# Minibinder variants against an ACB domain-containing protein

The target was an ACB domain-containing protein from Magnetospirillum, of which the sequence used may be a single domain. Its binding site lay mostly on helices and mixed charged, aromatic and aliphatic side chains.

Target sequence: MSEEKAMGATVRLMPHYDPHWQERLEAAKARQAELLSHEGLLTEAEQTQLMELRQEADRAFNARFRTTAEYRDFYVGRARDLLEEEGIDMPIPFLPDDATLEEIDRVLGMVWQAVEVTNSETF

Starting design, a two-helix minibinder of 64 residues: SLEELREKTLKDIAVFRAYIDKEIEKVEASGKSEEEKEEIILELKNQLLRFYLNSMYYLDQKAQ

Predicted structure:
Amino acid sequence: MSEEKAMGATVRLMPHYDPHWQERLEAAKARQAELLSHEGLLTEAEQTQLMELRQEADRAFNARFRTTAEYRDFYVGRARDLLEEEGIDMPIPFLPDDATLEEIDRVLGMVWQAVEVTNSETF
Amino acid sequence: SLEELREKTLKDIAVFRAYIDKEIEKVEASGKSEEEKEEIILELKNQLLRFYLNSMYYLDQKAQ
Repeated sequence: MSEEKAMGATVRLMPHYDPHWQERLEAAKARQAELLSHEGLLTEAEQTQLMELRQEADRAFNARFRTTAEYRDFYVGRARDLLEEEGIDMPIPFLPDDATLEEIDRVLGMVWQAVEVTNSETF
Repeated sequence: SLEELREKTLKDIAVFRAYIDKEIEKVEASGKSEEEKEEIILELKNQLLRFYLNSMYYLDQKAQ
């Protein structure tokens, strides 16, 4: 059981919480800056490395969340703002405080799909 | 300047999107099951969404 009781509410712990998330994030950012420190085009290998560092920065940033409700509040809140900015009238499904990471990520995927359809105009 | 930061940020988003699109193409061409492909593609799209959301949030803070 990965639930954590807090203030009488049922919560679900994030599987990859890391109290050192900020140090990891800053390290990934520093390595990105190092790759970009010279003039000229990046080689294909350097471009791939840069993209992998961005993916690591994403993992590090998300490791800040102790509960899935914190992750939900951060990203669903900003996703709601994006839908409003884009003028998309899409209800966001309810996610309880003990929602799994998978359930939250599926809702985020629905939002991105709606944004892609609206902006793509090709479908 | 704030305009320069915004322009750079939008360029970074476009580069990352192109990378994600290529990674999705590789997954679609793979021999993985349709269920595995769907899960991997969802995560890749969510990485792009999170990158976009975090970039826009950062720009909004700098505009304060």

All structures and binding outcomes were computational predictions, and none was measured experimentally. Each trial mutated the binder that was the running best at the time.

## The surface around target Met51 and Gln55, and outlying positions

Trial 1 tested Y19A in helix 1, where Tyr19 lay against target Met51 and hydrogen-bonded to target Gln55. Against the starting design, the predicted advantage went to the variant, and Y19A was carried forward. Ala19 only grazed target Met51, but binder Ile20 now reached it. The smaller side chain may have let the helix settle more comfortably.

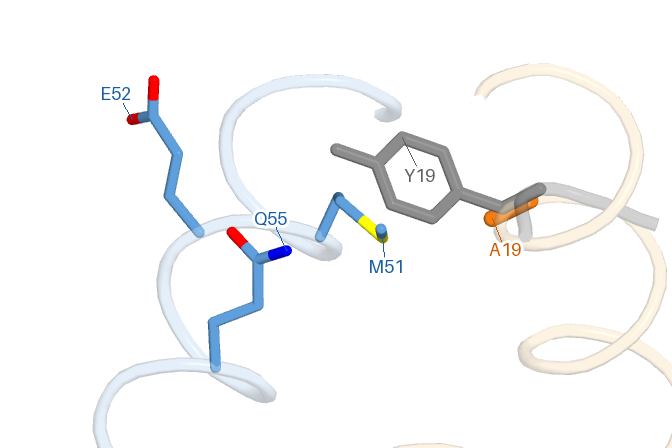
Y19A beside target Met51, Glu52 and Gln55, with the old side chain in gray, the new one in orange and target residues in blue. The close-ups each come from a single predicted structure, whose polar contacts are dashed; a bond that most other predictions lack is treated as absent in the text.

Trial 2 tested Q47E in helix 2, where binder Gln47 hydrogen-bonded to target Gln55. Binding was expected to be weaker than the running best's. Glu47 made only marginal contact with target Gln55 and Asp58, and binder Asp12 lost its salt bridge to target Arg54. Trading a hydrogen-bond donor for a negative charge near an aspartate was probably unfavorable.

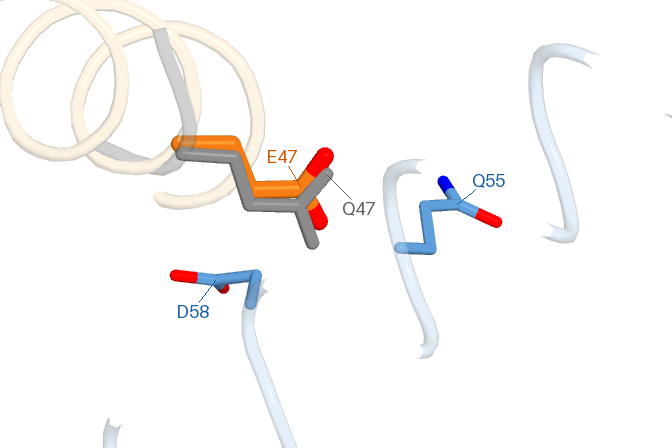
Q47E with target Gln55 and Asp58.

Trial 3 evaluated A19R+N46H. Ala19 grazed target Met51, while Asn46 hydrogen-bonded to the backbone of target Asp105 and Gly109 and touched target Leu108. The result was a looser predicted binder than the running best. Arg19 engaged target Glu44, Gln47, Thr48 and Met51, and His46 kept the backbone bond only to target Asp105. Added bulk at either position may have outweighed the new contacts.

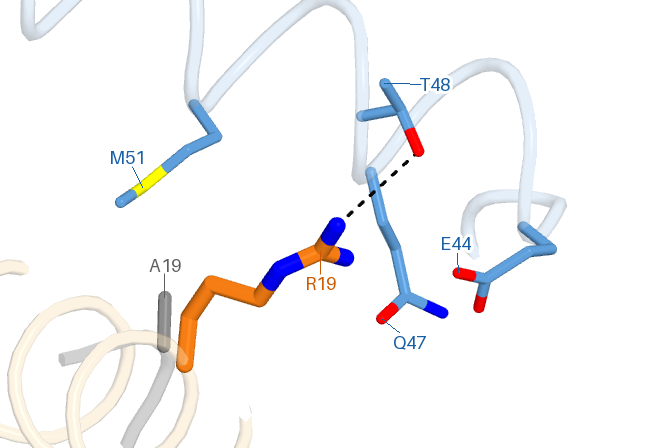
A19R with target Glu44, Gln47, Thr48 and Met51.

Trial 4 introduced E28R at a helix 1 position with no stable target contact. In predicted binding, it tied with the running best and was not kept. Arg28 also stayed clear of the target, which probably explained the tolerance of a charge reversal.

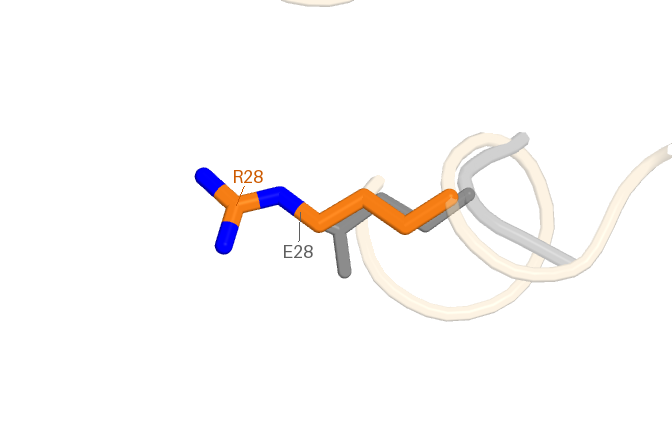
E28R, with no target residue close enough to be drawn.

## The regions of target Arg54 and Tyr75, and the periphery

Trial 5 tested V15E+L53F. Val15 brushed target Leu50 and Arg54, and Leu53 rested on target Arg78, Ala79 and Leu82. Binding was expected to be stronger than the running best's, and both mutations were carried forward. Glu15 formed a salt bridge with target Arg54, while Phe53 kept the leucine's partners and added target Tyr75. Charge pairing, broader aromatic packing or both could have been responsible.

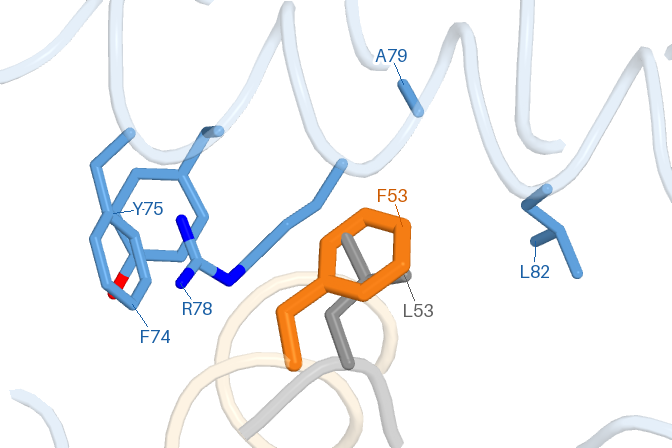
L53F with target Phe74, Tyr75, Arg78, Ala79 and Leu82.

Trial 6 evaluated Q47Y, replacing the glutamine that hydrogen-bonded to target Gln55. The variant was modelled as a far looser binder than the running best. Tyr47 bonded to the backbone of target Gln55 and lay against target Asp58, but binder Asp12, Phe16 and Ala19 each lost a packing contact. The ring may have displaced helix 1.

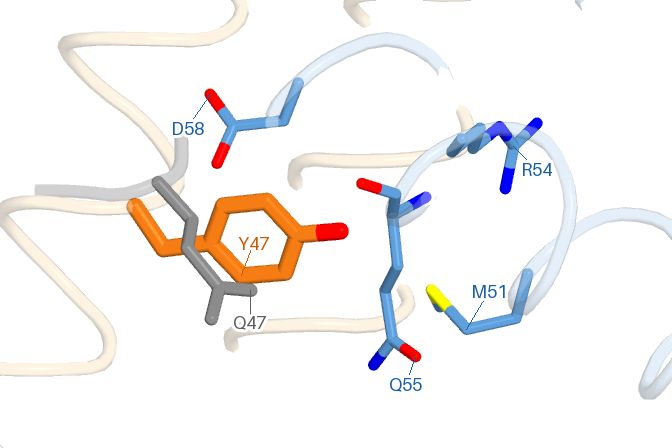
Q47Y with target Met51, Arg54, Gln55 and Asp58.

Trial 7 introduced D12N where Asp12 packed against target Arg54 and formed a salt bridge with it. The predicted advantage went to the running best. Asn12 made only a hydrogen bond to that arginine, suggesting that the negative charge mattered.

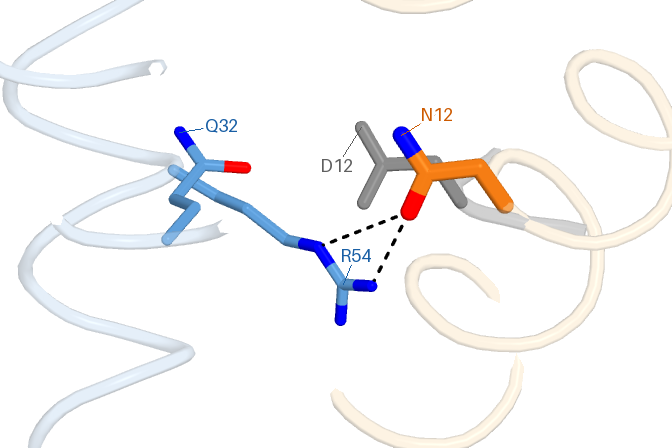
D12N with target Gln32 and Arg54.

Trial 8 tested D21K in helix 1, where Asp21 had no persistent target partner. Binding was expected to be on par with the running best's, and the mutation was not retained. Lys21 found no partner either, consistent with a peripheral position.

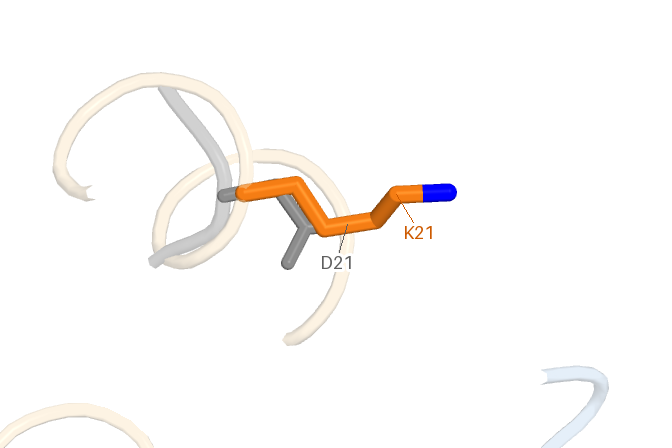
D21K, with no target residue near enough to be shown.

Trial 9 evaluated Y58D. Binder Tyr58 lay across target Leu25, Glu26 and Lys29, hydrogen-bonding to the glutamate. The variant was predicted to bind about as tightly as the running best and was not kept. The new aspartate formed a salt bridge with target Lys29, perhaps offsetting the loss of the ring and of the bridge from binder Glu15 to target Arg54.

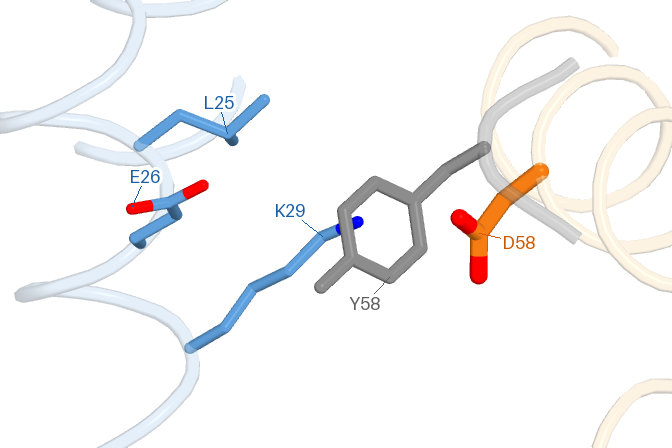
Y58D with target Leu25, Glu26 and Lys29.

Trial 10 introduced D12W+F53N, altering the partner of target Arg54 and the ring that covered target Tyr75, Arg78, Ala79 and Leu82. The running best held a large predicted advantage. Trp12 touched target Leu36 instead of the arginine, and Asn53 no longer reached target Ala79 or Leu82. The lost salt bridge and reduced hydrophobic cover were both plausible causes.

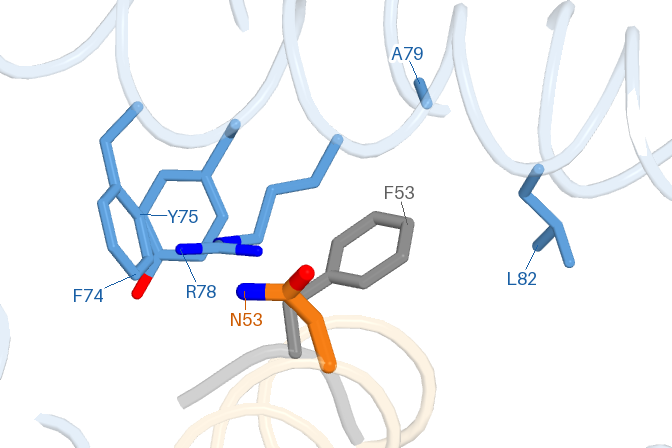
F53N with target Phe74, Tyr75, Arg78, Ala79 and Leu82.

## The target's C-terminal segment and the interface rim

Trial 11 tested A19D+N46Y. Ala19 rested on target Met51, and Asn46 bonded to the backbone of target Asp105 and Gly109. Binding was expected to be far weaker than the running best's. Asp19 still touched the methionine, while Tyr46 kept the bond to the aspartate but lost the glycine. A charge against a nonpolar side chain, a ring crowding the target helix, or both may have been costly.

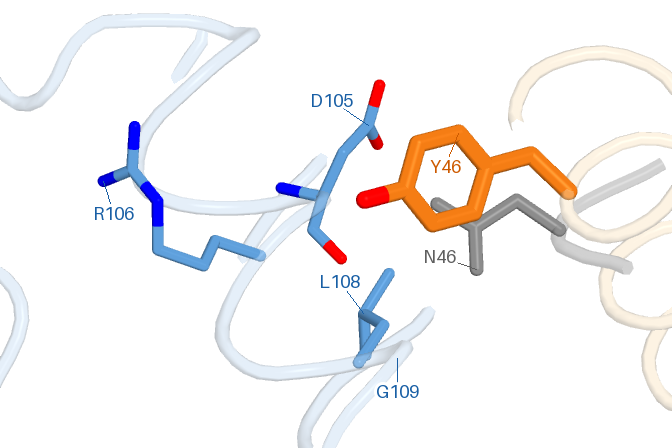
N46Y with target Asp105, Arg106, Leu108 and Gly109.

Trial 12 evaluated R17I in helix 1, where Arg17 lay against target Phe123 and hydrogen-bonded to its backbone. The result was a looser predicted binder than the running best. Ile17 made no lasting target contact, probably because it lacked arginine's reach and hydrogen-bond donors.

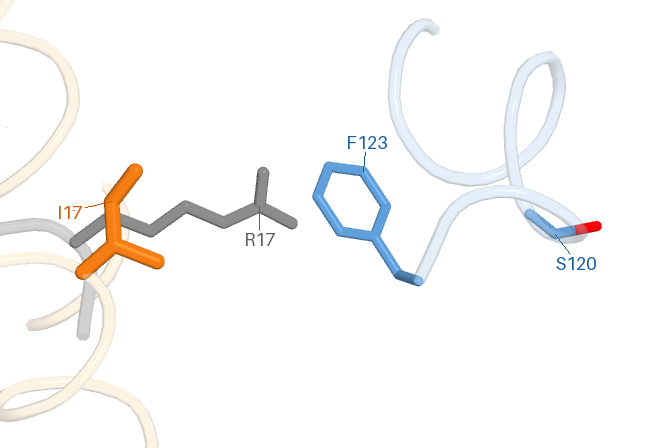
R17I with target Ser120 and Phe123.

Trial 13 introduced L48F in helix 2, where Leu48 touched target Phe123. Predicted binding was tied with the running best's, so leucine stayed. Phe48 reached both target Trp112 and Phe123, but binder Phe16 and Ala19 lost some packing, which may have cancelled any benefit.

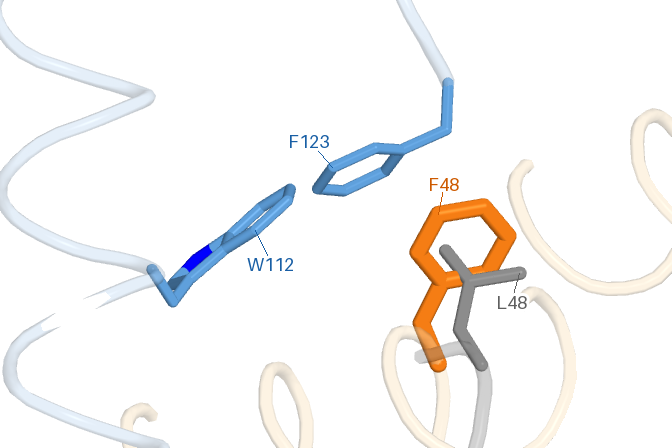
L48F with target Trp112 and Phe123.

Trial 14 tested D12E+N46T, changing the aspartate paired with target Arg54 and the asparagine bonded to target Asp105 and Gly109. Binding was expected to be weaker than the running best's. Glu12 still touched the arginine but formed its salt bridge with target Lys29. Thr46 met target Leu108 without the backbone bonds, and binder Arg50 lost its hydrogen bond to target Tyr71. Either glutamate's extra length or threonine's branching could have been responsible.

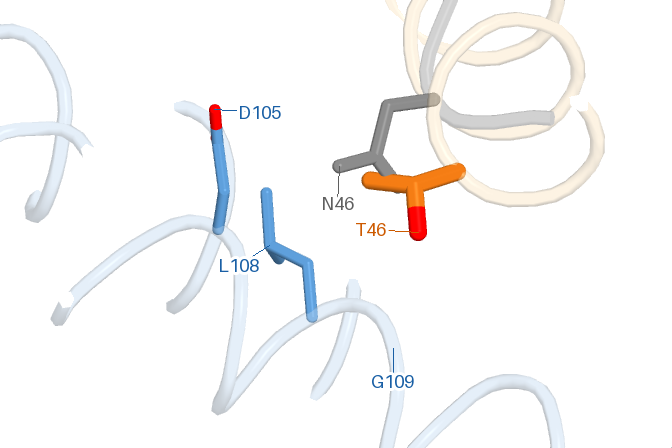
N46T with target Asp105, Leu108 and Gly109.

Trial 15 evaluated K62H near the end of helix 2, where Lys62 formed a salt bridge with target Glu26. The variant was modelled as a looser binder than the running best. His62 held no stable target contact, presumably because a shorter, mostly neutral side chain could not sustain the pairing.

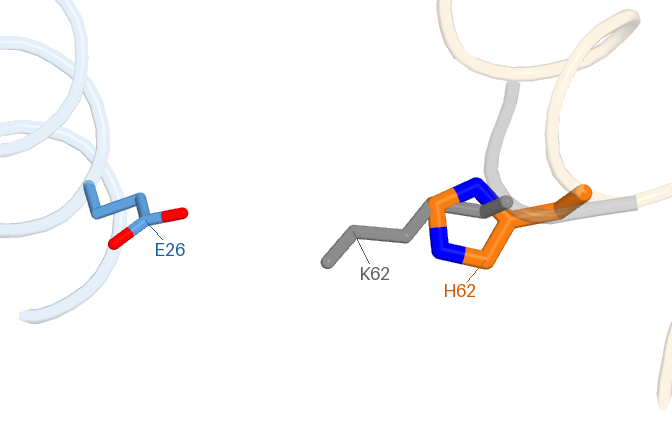
K62H with target Glu26.

Trial 16 introduced N46S, removing the amide that bonded to the backbone of target Asp105 and Gly109. The predicted advantage went to the variant, which became the running best. Ser46 sat against target Asp105 and Leu108 without those bonds. Binder Leu42 gained contact with target Met110, and binder Lys45 a hydrogen bond to target Gln113. A small, unbranched residue may have let the helices fit together more closely.

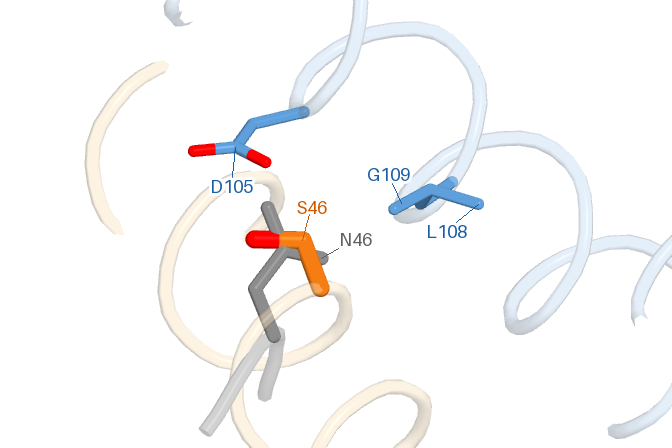
N46S with target Asp105, Leu108 and Gly109.

## The interface as a whole

The best design overall carried V15E+Y19A+N46S+L53F. It was predicted to bind far better than the starting design, and its interface was modelled with confidence.

Final sequence: SLEELREKTLKDIAEFRAAIDKEIEKVEASGKSEEEKEEIILELKSQLLRFYFNSMYYLDQKAQ

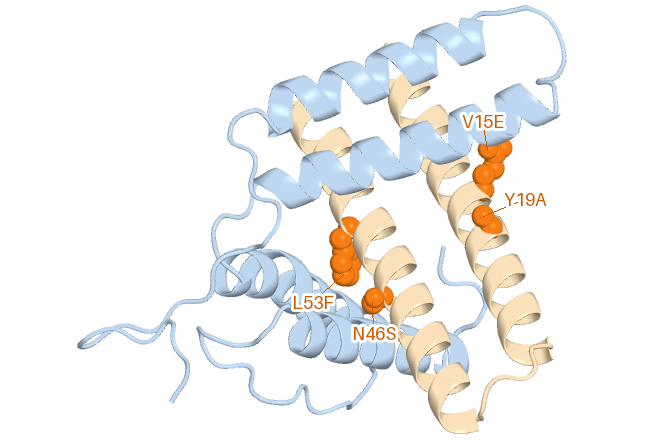
The final complex, with the target in pale blue, the binder in pale orange and the side chains that differ from the start as orange spheres.

On binder helix 1, the predictions favored acidic side chains facing target Arg54: aspartate at position 12 and possibly glutamate at 15, which was tested only alongside Phe53. They also favored arginine at 17 to reach target Phe123, and a small alanine at 19 near target Met51.

On helix 2, they favored a small serine at 46, a hydrophobic residue such as phenylalanine at 53, and lysine at 62 opposite target Glu26. Neutral glutamine was preferred at 47, although it was not among the final contacts. Binder Leu42, Lys45, Leu49, Arg50, Asn54 and Tyr57 also carried the modelled interface but were never varied. Positions 21, 28, 48 and 58 tolerated the substitutions tried, without gain.

The predictions argued against removing the charges at binder positions 12, 17 and 62, and against tyrosine at 19 or glutamate or tyrosine at 47. Charged residues at 19, bulky or branched ones at 46 and asparagine at 53 also appeared unfavorable, though each was tested only with a second mutation.